Substitutions in a nanobody directed at a Chryseobacterium DUF5640 domain-containing protein

Target, the DUF5640 domain-containing protein: MKKLIFTLSLVVLPLFSCSSSDNDEQTTNPTTVNNKINPPAWIIGKWTSYLGDTAYQSYTFSNGDIVMSMGGYSQSYKYIADNGGYSQTSSDTEFTFILANGGVSQIFKFKKVTATKLNFDNGNSITEFIKE

Starting nanobody, numbered sequentially along the chain: QVQLVESGGGLVQAGGSLRLSCAASRSNISFLHMGWYRQAPGKQRELVADIFIDGKALYADSVKGRFTIARDNAKNTAYLQMNSLKPEDTAVYYCNAMDLEGLYLDLWGQGTQVTVSS

This is the structural model for those sequences.
Amino acid sequence: MKKLIFTLSLVVLPLFSCSSSDNDEQTTNPTTVNNKINPPAWIIGKWTSYLGDTAYQSYTFSNGDIVMSMGGYSQSYKYIADNGGYSQTSSDTEFTFILANGGVSQIFKFKKVTATKLNFDNGNSITEFIKE
Amino acid sequence: QVQLVESGGGLVQAGGSLRLSCAASRSNISFLHMGWYRQAPGKQRELVADIFIDGKALYADSVKGRFTIARDNAKNTAYLQMNSLKPEDTAVYYCNAMDLEGLYLDLWGQGTQVTVSS
Repeated sequence: MKKLIFTLSLVVLPLFSCSSSDNDEQTTNPTTVNNKINPPAWIIGKWTSYLGDTAYQSYTFSNGDIVMSMGGYSQSYKYIADNGGYSQTSSDTEFTFILANGGVSQIFKFKKVTATKLNFDNGNSITEFIKE
Repeated sequence: QVQLVESGGGLVQAGGSLRLSCAASRSNISFLHMGWYRQAPGKQRELVADIFIDGKALYADSVKGRFTIARDNAKNTAYLQMNSLKPEDTAVYYCNAMDLEGLYLDLWGQGTQVTVSS
């Protein structure tokens, strides 16, 4: 297994929880209080993007987990969420989650286009995903 | 923090060639998934070519057979060789890298302009 050395580029997200330090135990920010993976029903399932005819990246949404798959790799976000590095917001047409690890965070924005199409907006590009 | 710097863009006649470079600093690209995107004025950024850690490459249909992505891990640099360029290839080209085993993050360069005149 090849070792990946993670280094962070410049995405700086404000922690939604900490504008001031209440210096008691763990202030009641959402990252320490059951910020569990709970995607809205409309996004449950596996969604795949394509480059030409070739599957490129997939997101699988379930209650309790989000799994990204790409190029033979897959990564569950459950571990990050279990350690308080996950938050989400959702509506009938949008699902956004944030992963935070090691002082770094990234926003994942999914917008419903149809029952079988999503747009993934990562701030730099928008990619269409198709329900499998 | 990883920084990505693109170079090699410019003005070229249709049918010509350019080679784009993406030099990385503060990380070893042998552990990163690397790619090239492009953005024409008024359009969304689109994936052009991608190269995985194991060297497998994928291409958008519009560039297959004309563009080649490569990585040179010893020089810590990814390349996009662009041949048989068309006016439709005119765009700002961005290098991208992703760490697939750590926190899943996109890393982007500042872009390099490619202009193909007829």

All structures and changes in binding were predicted by computation, and none was confirmed by measurement.

1. There was reason to expect that I53V, E101D and L103M together would leave binding about the same. In CDR2, the shorter Val53 only grazed target Tyr73, against which isoleucine had packed. In CDR3, position 101 remained marginal, while Met103 lost leucine's packing on target Ile80 and Asn101. The binder shifted, apparently accommodating these losses, and the starting design remained the parent.

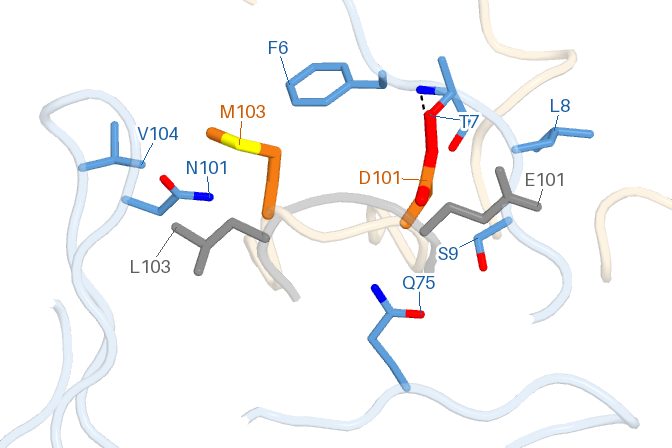
L103M and E101D near target Gln75, Asn101 and Val104, with old side chains in gray, new ones in orange and target residues in blue. The close-ups each come from a single predicted structure, whose polar contacts are dashed; only those that persist from model to model count as bonds in the text.

2. In this binder, S27M, F31E and L58N together were predicted to alter binding little. The CDR1 positions 27 and 31 made no stable contact before or after. The polar Asn58 gave up leucine's CDR2 packing on target Thr54 and Tyr56, and the binder moved. The contacts did not explain why this was tolerated, and the parent was kept.

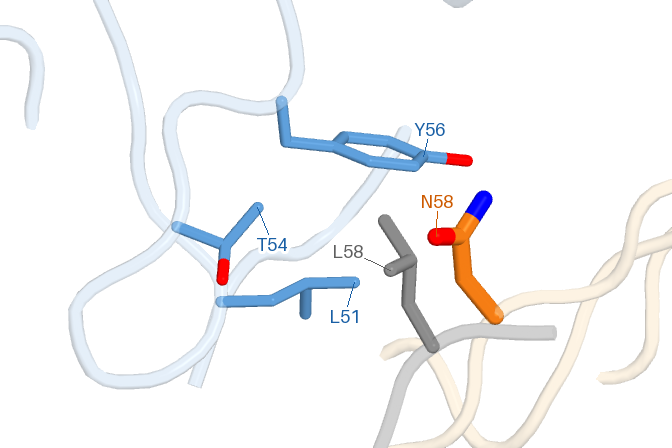
L58N beside target Leu51, Thr54 and Tyr56.

3. With D50S in place, the parent was predicted to be far outperformed as a binder. In CDR2, Ser50 still packed on target Tyr56 but lacked aspartate's hydrogen bond to it, and the binder resettled with Leu58 reaching target Leu51. Burying a carboxylate against an aromatic ring may have cost more than the hydrogen bond repaid. This mutant became the parent.

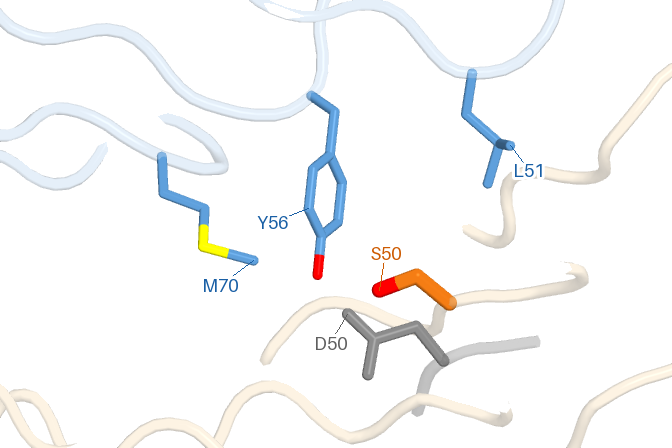
D50S with target Leu51, Tyr56 and Met70.

4. One would expect the L100M mutant to bind more tightly than its parent. Leucine at this CDR3 position had packed only on target Tyr73, whereas methionine also reached Met68, Met70 and Gln75, and its backbone hydrogen-bonded to Gln75. A longer, flexible, nonpolar chain probably fitted this methionine-rich strand surface better. The substitution was carried forward.

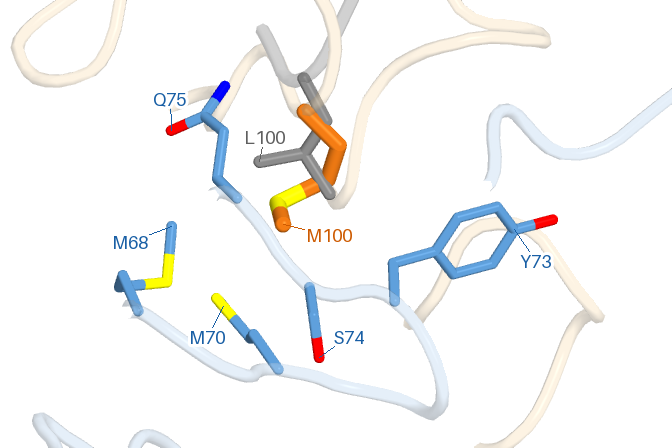
L100M among target Met68, Met70, Tyr73 and Gln75.

5. Predicted binding after G102T, L103T and D106E, all in CDR3, was stronger. The backbone hydrogen bond at position 102 moved from target Gln75 to Asn101. Thr103 also bonded to Asn101 through its backbone, and packed on target Val104 in place of Leu99 and Asn101. Glu106 kept the bond to target Asn122 and added a backbone bond to Gln106. This rearrangement may have outweighed Met100's lost contact with target Met70 and bond to Gln75. No single substitution could be credited, and all three entered the parent.

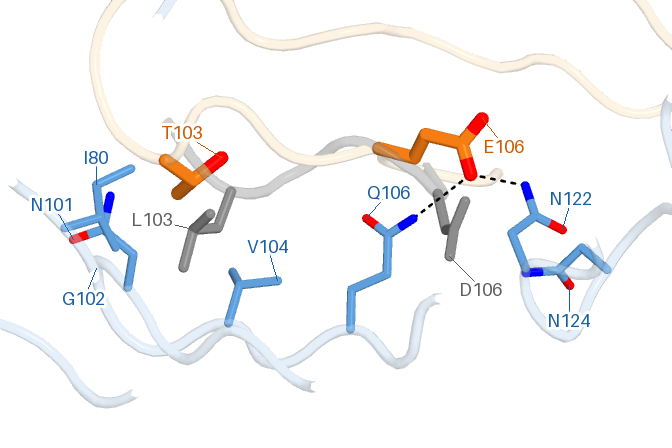
L103T and D106E with target Asn101, Val104, Gln106 and Asn122.

6. Computation placed Y59M about level with the parent. This CDR2 tyrosine had only brushed target Leu51 and Gly52, and methionine only brushed Leu51, so the ring probably contributed little. The substitution was not adopted.

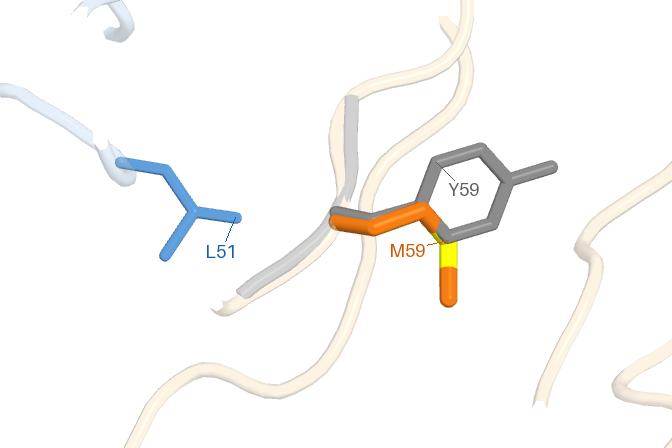
Y59M near target Leu51.

7. There was reason to expect that S50R, F52Y and T103Y together would make binding far weaker. Arg50 hydrogen-bonded to target Tyr56 and reached Met70, while Tyr52 exchanged packing on Tyr56 for a bond to its backbone. Tyr103 packed on target Ile80 instead of Val104, and binder positions 102 and 103 both lost their bonds to Asn101. The binder shifted, perhaps crowded by three larger side chains, and the parent stood.

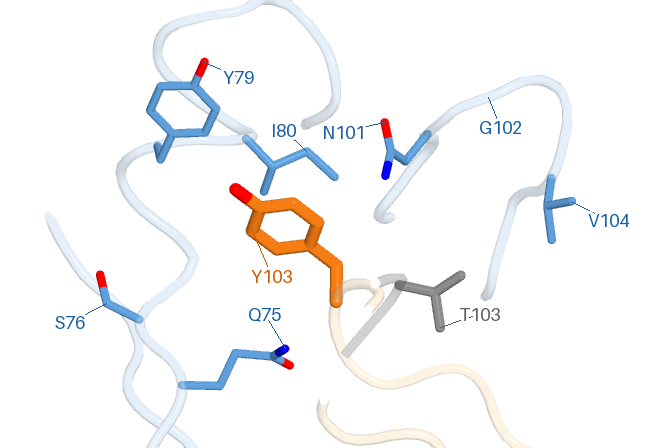
T103Y with target Ile80, Asn101 and Val104.

8. In this binder, Y104R was predicted to reduce binding. Arginine preserved this CDR3 position's packing on target Gln75 and added a hydrogen bond to it, but the backbone bond to target Tyr77 disappeared. The neighbouring Thr102 and Thr103 lost their respective contacts with target Asn101 and Val104, suggesting that the aromatic ring had helped to seat the loop. Tyr104 was retained.

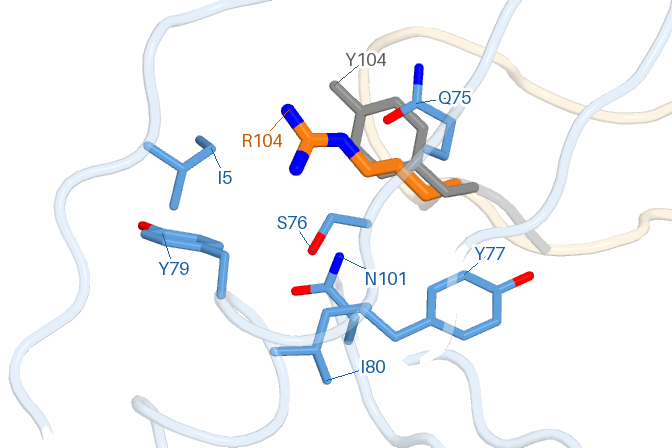
Y104R with target Gln75, Tyr77 and Asn101.

9. Were S50K, T103K and E106K introduced, the parent would be by far the better predicted binder. The mutant could not be placed reliably on the target, so its contacts were unknown. Long, positively charged chains may have suited poorly the sites beside target Tyr56, Val104 and Asn122, although their effects could not be separated. None was kept.

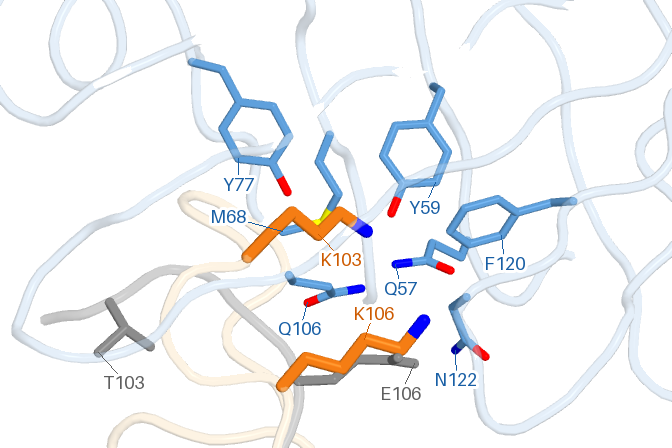
T103K and E106K, laid onto the parent's pose, with target Tyr77, Gln106 and Asn122.

10. One would expect the mutant combining I53T, L58G and Y59V to bind more weakly than the parent. Thr53 scarcely met target Tyr73, and Gly58 gave up packing on Leu51, Thr54 and Tyr56. The binder shifted, gaining a main-chain bond from Val59 to target Gly52 and a salt bridge from Lys64 to target Asp53, while framework Arg45 lost its bonds to target Asn124. The gains apparently did not cover the losses, and the mutant was set aside.

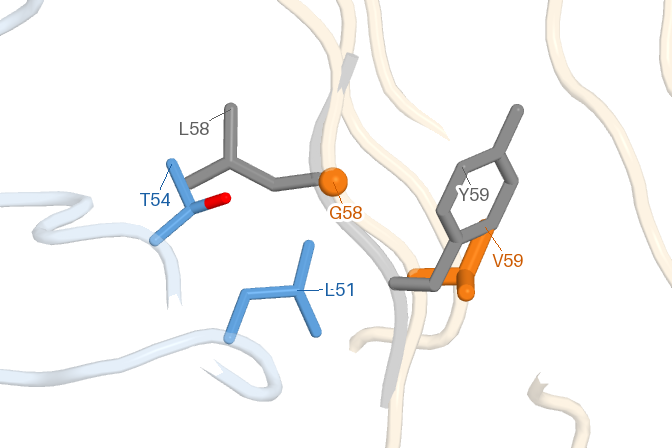
L58G and Y59V near target Leu51 and Thr54, with the parent laid onto the new pose.

11. Binding after H33F was predicted to be weaker. In CDR1, His33 had hydrogen-bonded to the backbone of target Met70 and packed on Met70, Gly71 and Tyr73. Phenylalanine, whose ring has no hydrogen-bond donor, kept only the Met70 packing, and binder Met98 and Met100 lost contact with target Met70 and Met68, respectively. New packing by binder Leu32 seemed not to compensate, so histidine stayed.

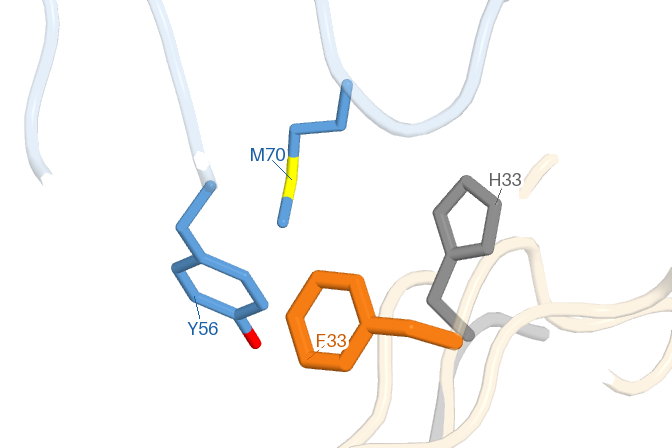
H33F with target Tyr56 and Met70, the parent laid onto the new pose.

12. Computation placed H33Y far below the parent. Tyrosine likewise packed only on target Met70, and its hydroxyl did not restore the backbone bond. The same methionine contacts were lost, as was the packing of binder Leu58 on target Leu51. The site probably required both the compact size of histidine and the placement of its ring nitrogen. The parent was unchanged.

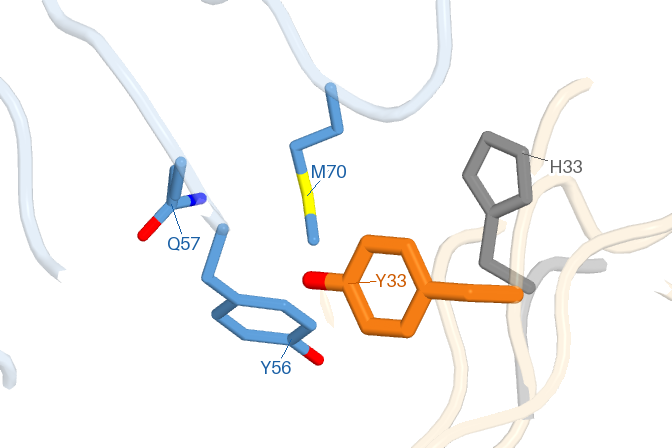
H33Y with target Tyr56, Gln57 and Met70, the parent laid onto the new pose.

13. There was reason to expect that N96Q would make binding neither appreciably stronger nor weaker. Both amides, at the base of CDR3, lay at the margin of target Tyr56, so the extra length probably mattered little. Asn96 was retained.

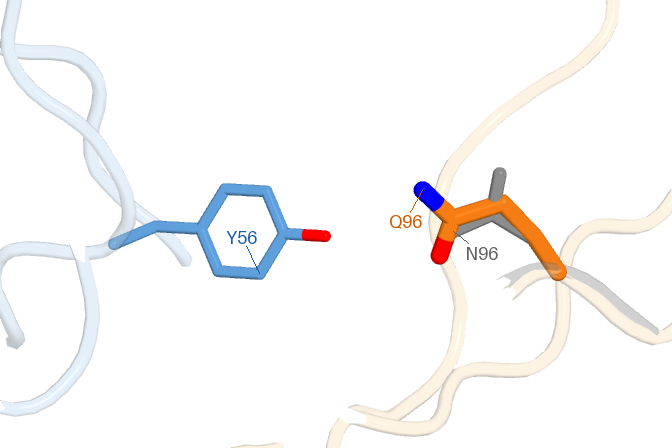
N96Q near target Tyr56, with the parent laid onto the new pose.

14. In this binder, T103I was predicted to leave binding essentially unchanged. Isoleucine packed on target Gln75 and Tyr77 instead of Val104. Binder positions 102 and 103 lost their backbone bonds to target Asn101, while Asp99 and Met100 regained theirs to Gln75. The loop thus appeared to have two comparable arrangements, and the substitution was not carried forward.

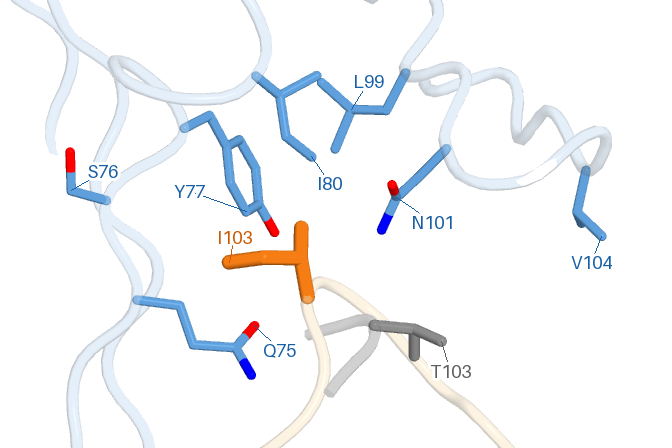
T103I with target Gln75, Tyr77, Asn101 and Val104.

15. If I53F were made, the parent would remain the better predicted binder. Isoleucine had packed on target Tyr73, but phenylalanine found no lasting contact, and binder His33 lost its bond to the Met70 backbone and its packing on Gly71 and Tyr73. The larger ring may have disturbed this part of the interface. Ile53 was kept.

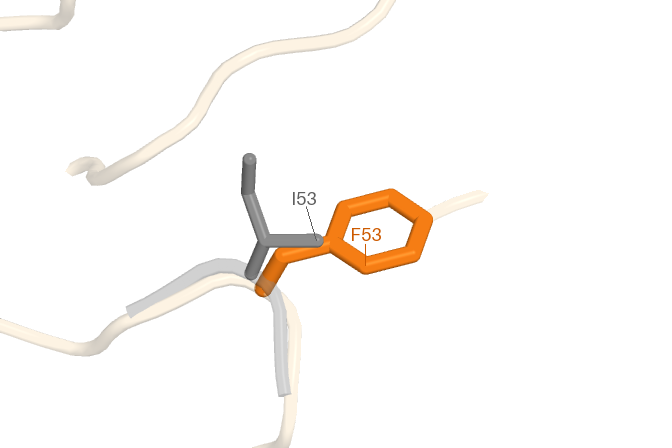
I53F, with the parent laid onto the new pose and no target residue close enough to be drawn.

16. One would expect the S50D mutant to bind more weakly than the parent. Aspartate restored the hydrogen bond to target Tyr56, yet binder His33 lost contact with target Gly71, and Tyr104 lost its backbone bond to target Tyr77. This reversal agreed with the third mutant in suggesting that a small, neutral side chain mattered more than that hydrogen bond. Ser50 was retained.

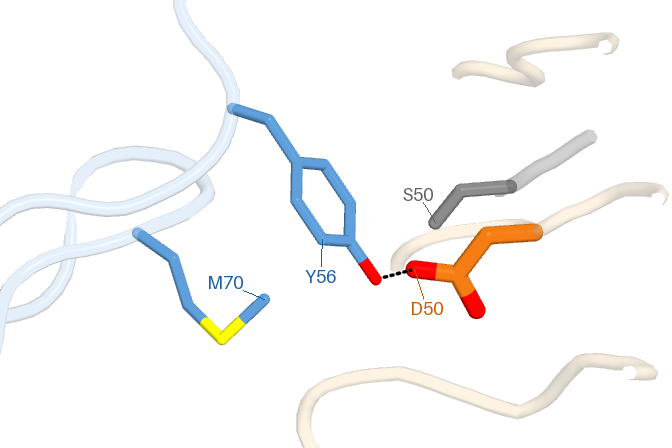
S50D beside target Tyr56 and Met70.

The best design overall was the fifth mutant, which carried D50S, L100M, G102T, L103T and D106E and was predicted to bind far better than the starting nanobody.

Final sequence: QVQLVESGGGLVQAGGSLRLSCAASRSNISFLHMGWYRQAPGKQRELVASIFIDGKALYADSVKGRFTIARDNAKNTAYLQMNSLKPEDTAVYYCNAMDMETTYLELWGQGTQVTVSS

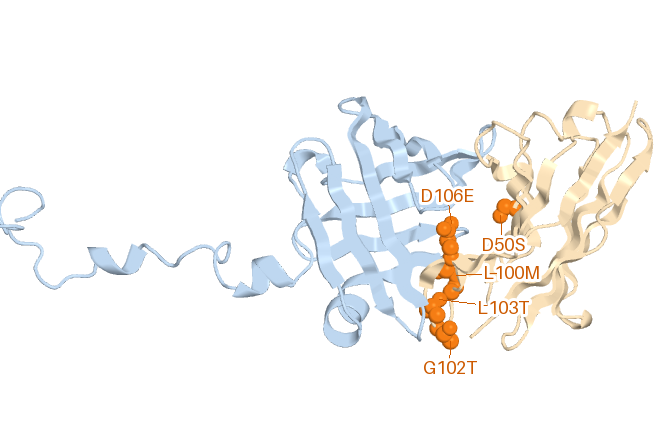
The final complex, with the target in pale blue, the binder in pale orange and the side chains that differ from the start as orange spheres.

The predictions favored a binder that covered the target's aromatic and methionine side chains with closely fitting, mostly uncharged residues. Around target Tyr56, this meant a small, neutral serine at position 50, accompanied by Leu47, Phe52 and Leu58. The patch formed by target Met68, Met70 and Tyr73 was best served by histidine at 33, a branched aliphatic residue at 53 and a flexible methionine at 100, alongside Met98.

Further along CDR3, the predictions favored tyrosine at 104 against target Gln75 and, as a group, Thr102, Thr103 and Glu106, which bonded to target Asn101, Gln106 and Asn122. Isoleucine served about equally at 103, and positions 59 and 96 tolerated the substitutions tried. Leu105, which packed on target Leu99, Val104 and Phe108, and framework Arg45 and Trp108, at target Asn124, also contributed contacts but were never varied.

The predictions disfavored larger aromatic rings at 33, phenylalanine at 53, aspartate at 50 and arginine at 104. They also disfavored combinations that put long basic residues at 50 or trimmed positions 53 and 58 together. An added side-chain hydrogen bond did not by itself improve predicted binding, particularly where neighbouring contacts were lost.